The target was a LuxR-family two-component transcriptional regulator from Leptonema illini. Its site was a largely hydrophobic patch of helices and loops, with charged residues around it.

Target sequence: MNEEATASGIRIGIVENDALFCQSFAEQMKQLPGVSDVYTWQSAEAAYHDLQNITLDLIFIDIGLPGMSGSDLVSVLADENTEMRILMLTSIRTDDEIMRCLKRGAIGYLLKGEPIDLPEAVRSVMDGGAIMTPSIAARVLHLFRGPDRTPVSLTPRETQVLEEIISGYSAAEIARTLGTAEGTVRQQIKSIYSKLQVRSRVQLMRKARDLGFL

The starting design was a 92-residue minibinder: SDADEENRRRVAGARELLRQLEPIVADARRNGPTKEAYQQLVTLLVRAVPALFGVPDNALPETPAAVDDIQSRFRALHMEFLRPYREMLRRQ

The two are predicted to dock like this:
Amino acid sequence: MNEEATASGIRIGIVENDALFCQSFAEQMKQLPGVSDVYTWQSAEAAYHDLQNITLDLIFIDIGLPGMSGSDLVSVLADENTEMRILMLTSIRTDDEIMRCLKRGAIGYLLKGEPIDLPEAVRSVMDGGAIMTPSIAARVLHLFRGPDRTPVSLTPRETQVLEEIISGYSAAEIARTLGTAEGTVRQQIKSIYSKLQVRSRVQLMRKARDLGFL
Amino acid sequence: SDADEENRRRVAGARELLRQLEPIVADARRNGPTKEAYQQLVTLLVRAVPALFGVPDNALPETPAAVDDIQSRFRALHMEFLRPYREMLRRQ
Repeated sequence: MNEEATASGIRIGIVENDALFCQSFAEQMKQLPGVSDVYTWQSAEAAYHDLQNITLDLIFIDIGLPGMSGSDLVSVLADENTEMRILMLTSIRTDDEIMRCLKRGAIGYLLKGEPIDLPEAVRSVMDGGAIMTPSIAARVLHLFRGPDRTPVSLTPRETQVLEEIISGYSAAEIARTLGTAEGTVRQQIKSIYSKLQVRSRVQLMRKARDLGFL
Repeated sequence: SDADEENRRRVAGARELLRQLEPIVADARRNGPTKEAYQQLVTLLVRAVPALFGVPDNALPETPAAVDDIQSRFRALHMEFLRPYREMLRRQ
């Protein structure tokens, strides 16, 4: 708790379209020490409208809202209100959504269905910290680790064939160049597609570039 | 180029984050992960994200050896701190 905040209670908002979950979570927030007001909205649009006239210390936002998504709401609120602490409370755990929310100014990301020490979470955030359920922290840390490199296990001949495909040659042309049967080259091309997990030439070219063959 | 400069910025930021995390990891090796250490770790991660991720993917392809070292150190952090912390929470 920052010393300035002790003069008035903590004002909390919740944006959540599941009415029963929202009601239950709001009740828990009202029971927390130091909380003076709890506001709830079932859409991002309704929250944004009321926030023109309401000041909050802390807002919990679900991503999967009807209409405007919670992640879009984060962007708008962060641009307009640098004092409000924005926390995600959601079932969505995709890497893209986690990173989008954190990049745009969310300072917490809590996954529904995992235990949350709410008194500690609110206290930590009001003291200038961030909060995150451990499964989400693991996913954020994974992004710093990078994906495991998919080993490219192409044979030397498959590598030769791939290089000819990239250069724009047909299976028949590759067969003549390599001194082998066209059917053999087609099997090698099929093996390359399978090993690179691609189904089209566009995908093949993109994957080859990503793996450093281009 | 702009891509090369962005990669250098991300590498430098990741190294700085690792430097800030090292005392937390060192303490967890001696004393086990604590809730307080976890909160410090999360705060550092969240503060680092906006500076580090201006591009869509998480790969740092322009300096493979440096990227491999950074990624290896983050894997160690996961195995030495975050996995034990999550296991501790499950037992409670």

All structures here were computed, and every verdict on binding came from a prediction about the interface rather than a measurement. Below, residues numbered 99 or higher belong to the target, and the others to the binder. The binder's second helix lay along A130, I131 and M132, while its third crossed P134, L141 and R145. Each mutant was built on the current lead and compared with it, beginning with the starting design.

The first mutant combined V42→M, V46→I and L77→I. In the second helix, V42 had rested on A130, I131 and M132, and V46 on I107 and A130; in the third, L77 had met L141. By the model, this mutant was far less likely to bind. M42 traded A130 and I131 for A137, I46 added L102 and M132, and I77 left the target. The larger side chains may have crowded a close fit.

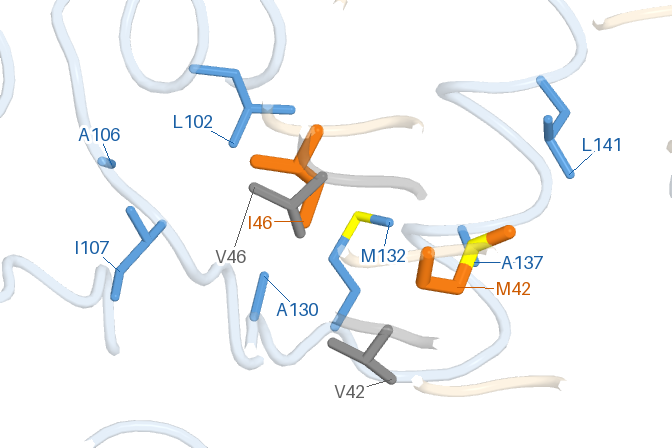
V46→I and V42→M near target I107, A130 and M132, with old side chains gray, new ones orange and target residues blue. Dashes in these pictures mark polar contacts in a single prediction; some don't hold up in repeat predictions, and the text doesn't count them.

Next came V42→I, F53→L and N58→Q. V42 had sat on A130 through M132. In the loop, F53 had touched M99 and F144 and hydrogen-bonded through its backbone to K103, while N58 had grazed L143. The predicted likelihood of binding hardly moved. I42 kept valine's partners, perhaps because both are branched at the β-carbon. L53 lost only the hydrogen bond, and Q58 made no lasting contact.

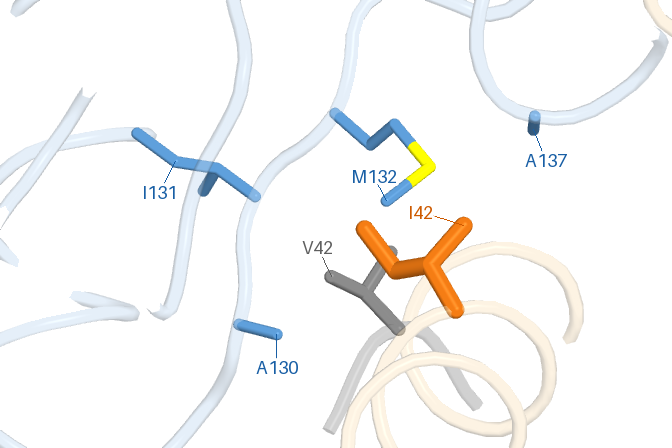
V42→I beside target A130, I131, M132 and A137.

T43→I, F53→V and R75→Y altered a threonine hydrogen-bonded to the A130 backbone, the loop ring on M99 and F144, and an arginine lying against R145. The model found this mutant about as likely to bind as the current lead. The binder shifted, I43 settled against G129, and V53 and Y75 merely brushed K103 and R145, respectively. The original contacts seemed dispensable, at least in this pose.

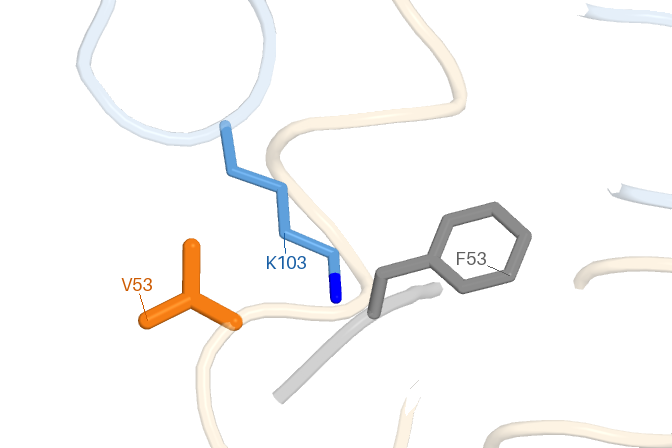
F53→V near target K103, with the old binder laid onto the new pose.

Another mutant carried L17→F, Y38→W and V42→Q. L17, in the first helix, had touched F144. Y38 had covered P134 and A137 and hydrogen-bonded to the backbone of M132, one of V42's partners. Binding became much less likely in the model. F17 still met F144, and W38 kept its nonpolar contacts but lost the hydrogen bond. Q42 bonded to that backbone instead, yet gave up A130. Losing the tyrosine hydroxyl or placing an amide at a snug nonpolar spot could each have been costly.

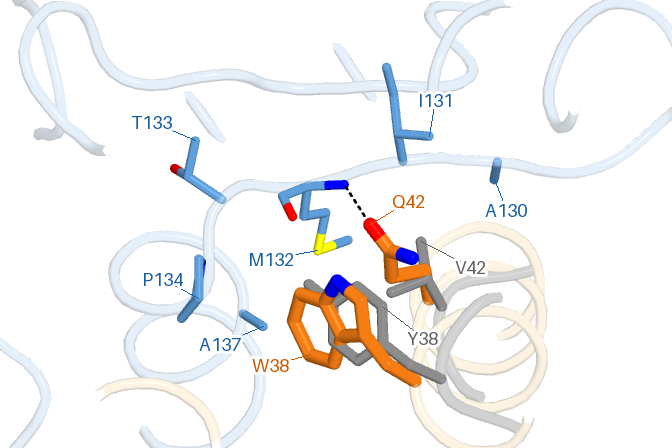
V42→Q and Y38→W beside target A130, M132, P134 and A137.

R86→L changed a third-helix arginine that had lain against P134 and S135. The mutant was less likely to bind, by the model. L86 retained only P134, and F53's distant hydrogen bond to K103 disappeared. Branched leucine may have suited this spot less well than a long, flexible chain.

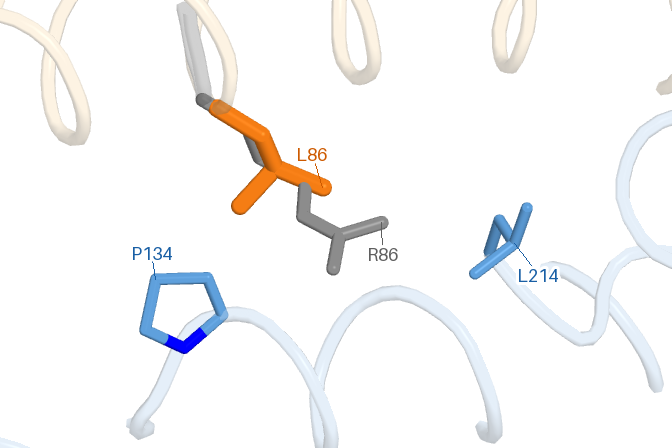
R86→L near target P134 and L214, with the old binder laid onto the new pose.

V42→Y, V46→F and F53→L replaced both valines facing A130, along with the loop residue on M99 and F144. The predicted chance of binding fell steeply. The model could not place the binder reliably, so no contacts could be read. Since F53→L had been tolerated earlier, the two bulky rings were the likelier cause.

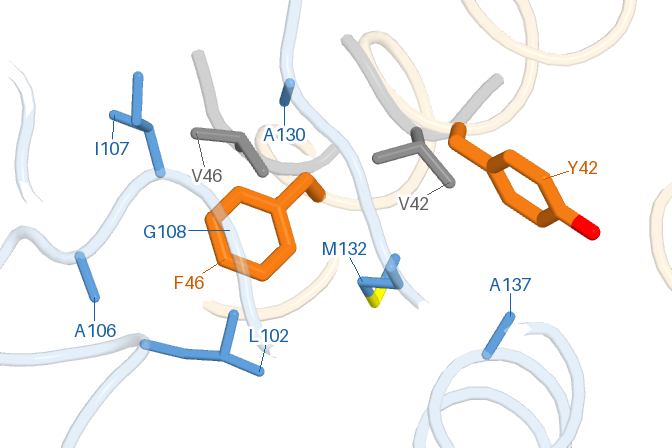
V46→F and V42→Y with target I107, A130 and M132.

L17→F was then tried alone, at the leucine touching F144. The design was about as likely to bind as before, by the model. F17 only skimmed F144, and a salt bridge between D68 and R149 vanished. This pointed to Y38→W, V42→Q or both as the source of the earlier loss.

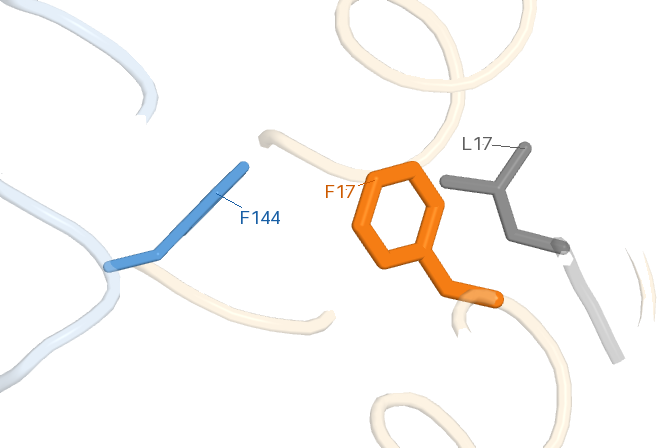
L17→F beside target F144.

The next mutant joined L17→I, V46→A and F74→Y. L17 had met F144, V46 had met I107 and A130, and F74, in the third helix, had touched L141, F144 and R145. The model judged it far less likely to bind. I17 and A46 made only glancing contacts, and V42 lost A130. Y74 hydrogen-bonded to the A138 backbone and reached H142 but left F144. Alanine may have underfilled valine's space, though the new hydroxyl could also have disturbed the fit.

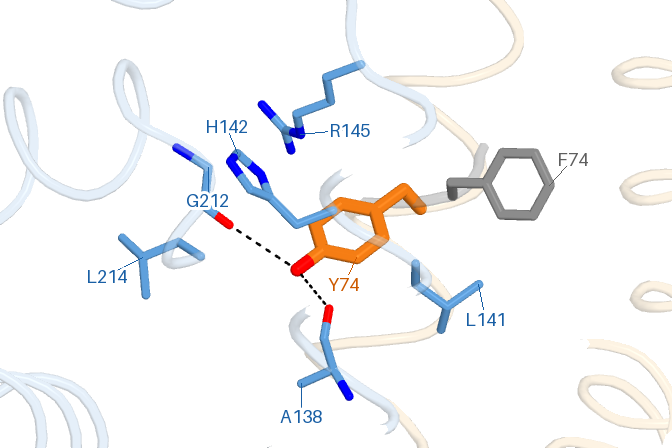
F74→Y near target A138, L141, H142 and R145, with the old binder laid onto the new pose.

A51→L, Q71→K and R86→M followed. A51, in the second helix, had no stable partner on the target; Q71, in the third, had touched R145 and hydrogen-bonded to its backbone; R86 had met P134 and S135. This mutant was far more likely to bind, by the model, and became the current lead with all three substitutions. L51 stayed off the target, K71 lay against F144, and M86 kept P134. Elsewhere V49 gained F144 and H78 gained A138, while L17 lost F144. Nonpolar packing may have improved, but no single substitution could be credited. M86 lacked S135 just as L86 had, so that contact alone did not explain the earlier result.

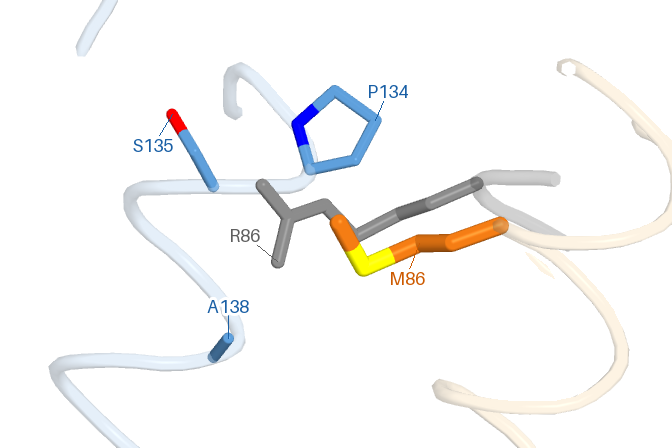
R86→M beside target P134, S135 and A138.

On this background, Y85→I replaced a third-helix tyrosine that had only grazed P134. Binding was much less likely, according to the model. I85 made no persistent contact, H78 lost A138, and L82 lost A137. So faint an original contact hardly explained the drop; the ring may have helped position its helix.

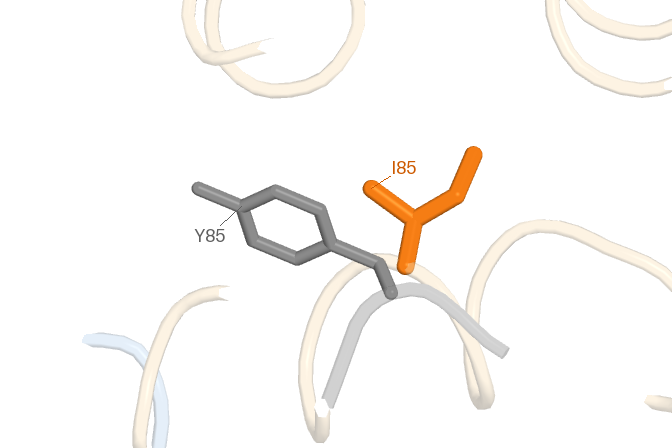
Y85→I, with the old binder laid onto the new pose and no target residue close enough to draw.

H78→F changed a third-helix histidine resting on A138 and L141. The model rated the mutant more likely to bind, and it became the current lead. F78 touched only L141, but R75 and M79 now met that leucine too, and L45 reached A137, although Y38 and L82 each lost a partner. A nonpolar ring probably suited the leucine better than polar imidazole had.

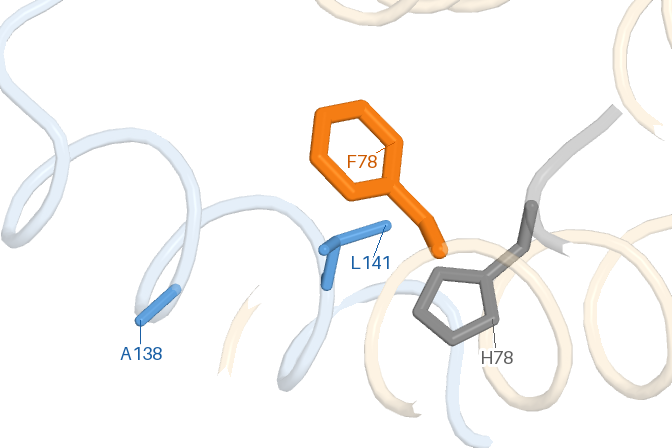
H78→F beside target A138 and L141.

M79→I altered the neighbouring methionine, which also touched L141. The modelled chance of binding was essentially unchanged, and the substitution was not kept. I79 held L141 and added L214, while L45 lost L141. Either hydrophobic side chain appeared adequate here.

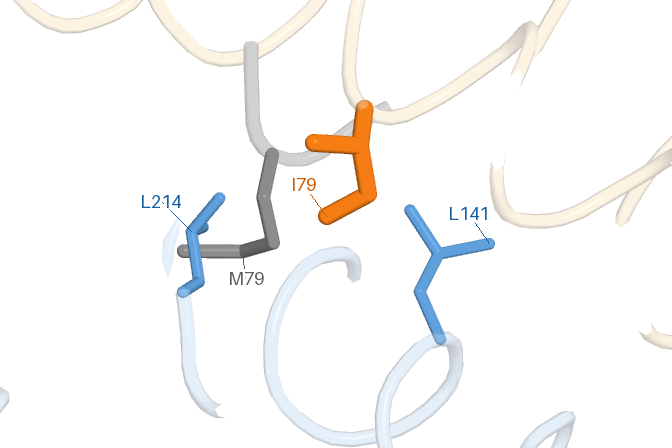
M79→I beside target L141 and L214.

K35→M, V42→L and L45→Y all fell in the second helix. K35 had formed a salt bridge with D117 and touched E120, V42 had sat on A130 through M132, and L45 had nestled among M132, A137, V140, L141 and F144. The result was far less likely to bind, by the model. M35 left the target, L42 lost A130, and Y45 kept only F144. Removing the charge pair and disrupting the hydrophobic centre were both plausible causes.

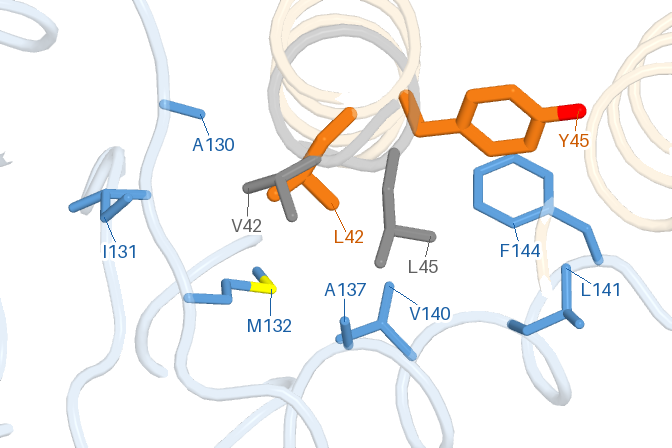
L45→Y and V42→L among target A130, M132, A137, L141 and F144.

Q39→S, V46→Y and R83→M replaced a second-helix glutamine hydrogen-bonded to E120, the valine on I107 and A130, and a third-helix arginine with no regular target contact. The model made binding far less likely. S39 brushed S124 and A130, and M83 stayed clear. Y46 reached widely, hydrogen-bonding to the backbones of G108, Y109 and I131, but L45 lost A137 and L141. The ring may have won its contacts by displacing the helix.

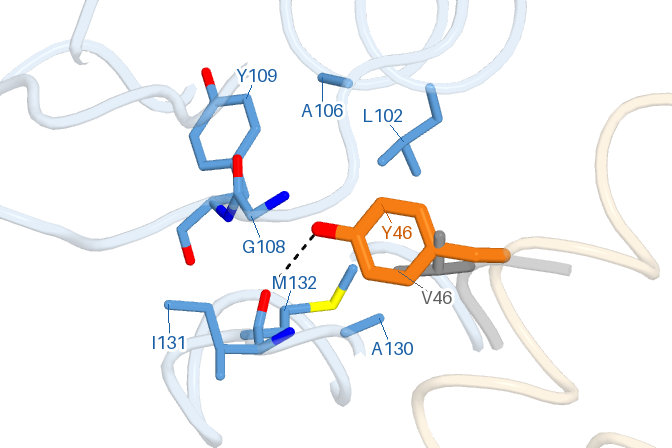
V46→Y among target L102, G108, Y109, A130 and I131.

In the third helix came R75→V, L82→W and L89→Y. R75 had touched L141, F144 and R145 and hydrogen-bonded to the L141 backbone; L82 had covered A137 and A138; L89 had skimmed P134. This mutant was less likely to bind, by the model. V75 lost L141, W82 added P134 and L141, and Y89 leaned on P134. With L45 losing A137 and M79 losing L141, the bigger rings may have displaced existing packing.

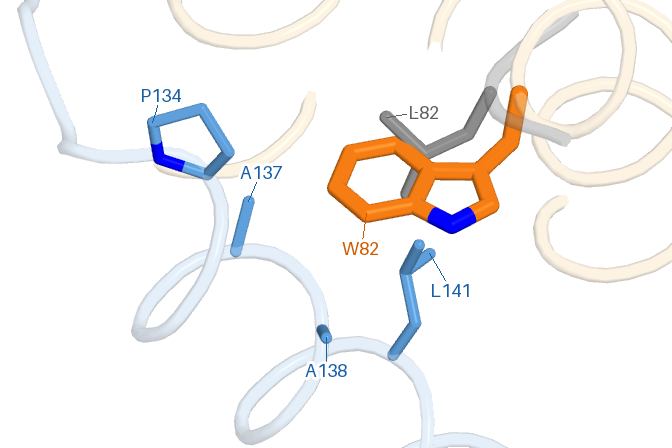
L82→W near target P134, A137, A138 and L141, with the old binder laid onto the new pose.

E36→R, Q39→R and D69→E changed the glutamine bonded to E120 and two acidic residues without stable target contacts. The predicted likelihood of binding stayed about level. R39 formed a salt bridge with E120, while R36 and E69 remained off the target. Exchanging one polar link for another apparently added little.

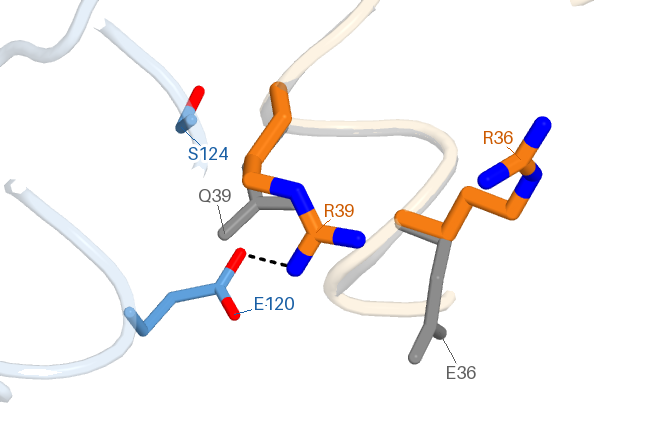
Q39→R and E36→R near target E120 and S124, with the old binder laid onto the new pose.

The best design carried A51→L, Q71→K, H78→F and R86→M. By the model, it was far more likely to bind than the starting design, and its interface was predicted with confidence.

Its sequence was: SDADEENRRRVAGARELLRQLEPIVADARRNGPTKEAYQQLVTLLVRAVPLLFGVPDNALPETPAAVDDIKSRFRALFMEFLRPYMEMLRRQ

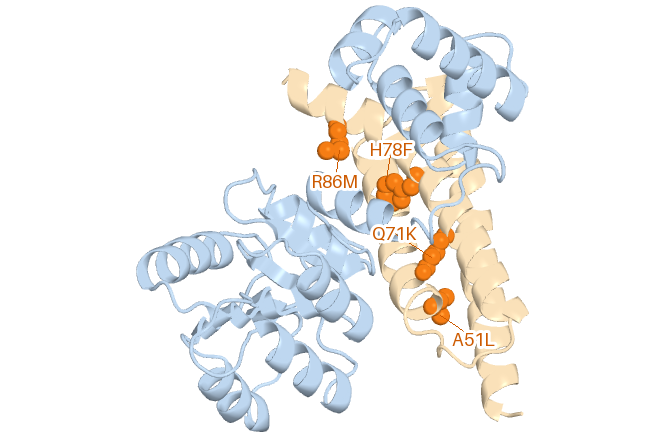
The whole final complex, with the target pale blue, the binder pale orange and side chains that differ from the start as orange spheres.

Overall, the predictions favored compact hydrophobic side chains along the binder's second helix: valine or isoleucine at 42 and valine at 46 against A130 and its neighbours, and leucine at 45 between M132 and F144. Every mutant that departed from these fared far worse in the model, though each carried other substitutions too. The favored design also retained Y38's hydrogen bond to M132, K35's salt bridge to D117, and a polar partner for E120 at 39.

On the third helix, single substitutions supported phenylalanine at 78 against L141, tyrosine at 85, and either methionine or isoleucine at 79. F74 on F144 and L82 on A137 and A138 remained in place, while K71 and M86 were favored only as a set with L51. Positions 17 and 53 seemed more forgiving. The predictions argued against leucine at 86, isoleucine at 85, and bulky rings at 42, 45, 46 and perhaps 82, even when those rings made new contacts.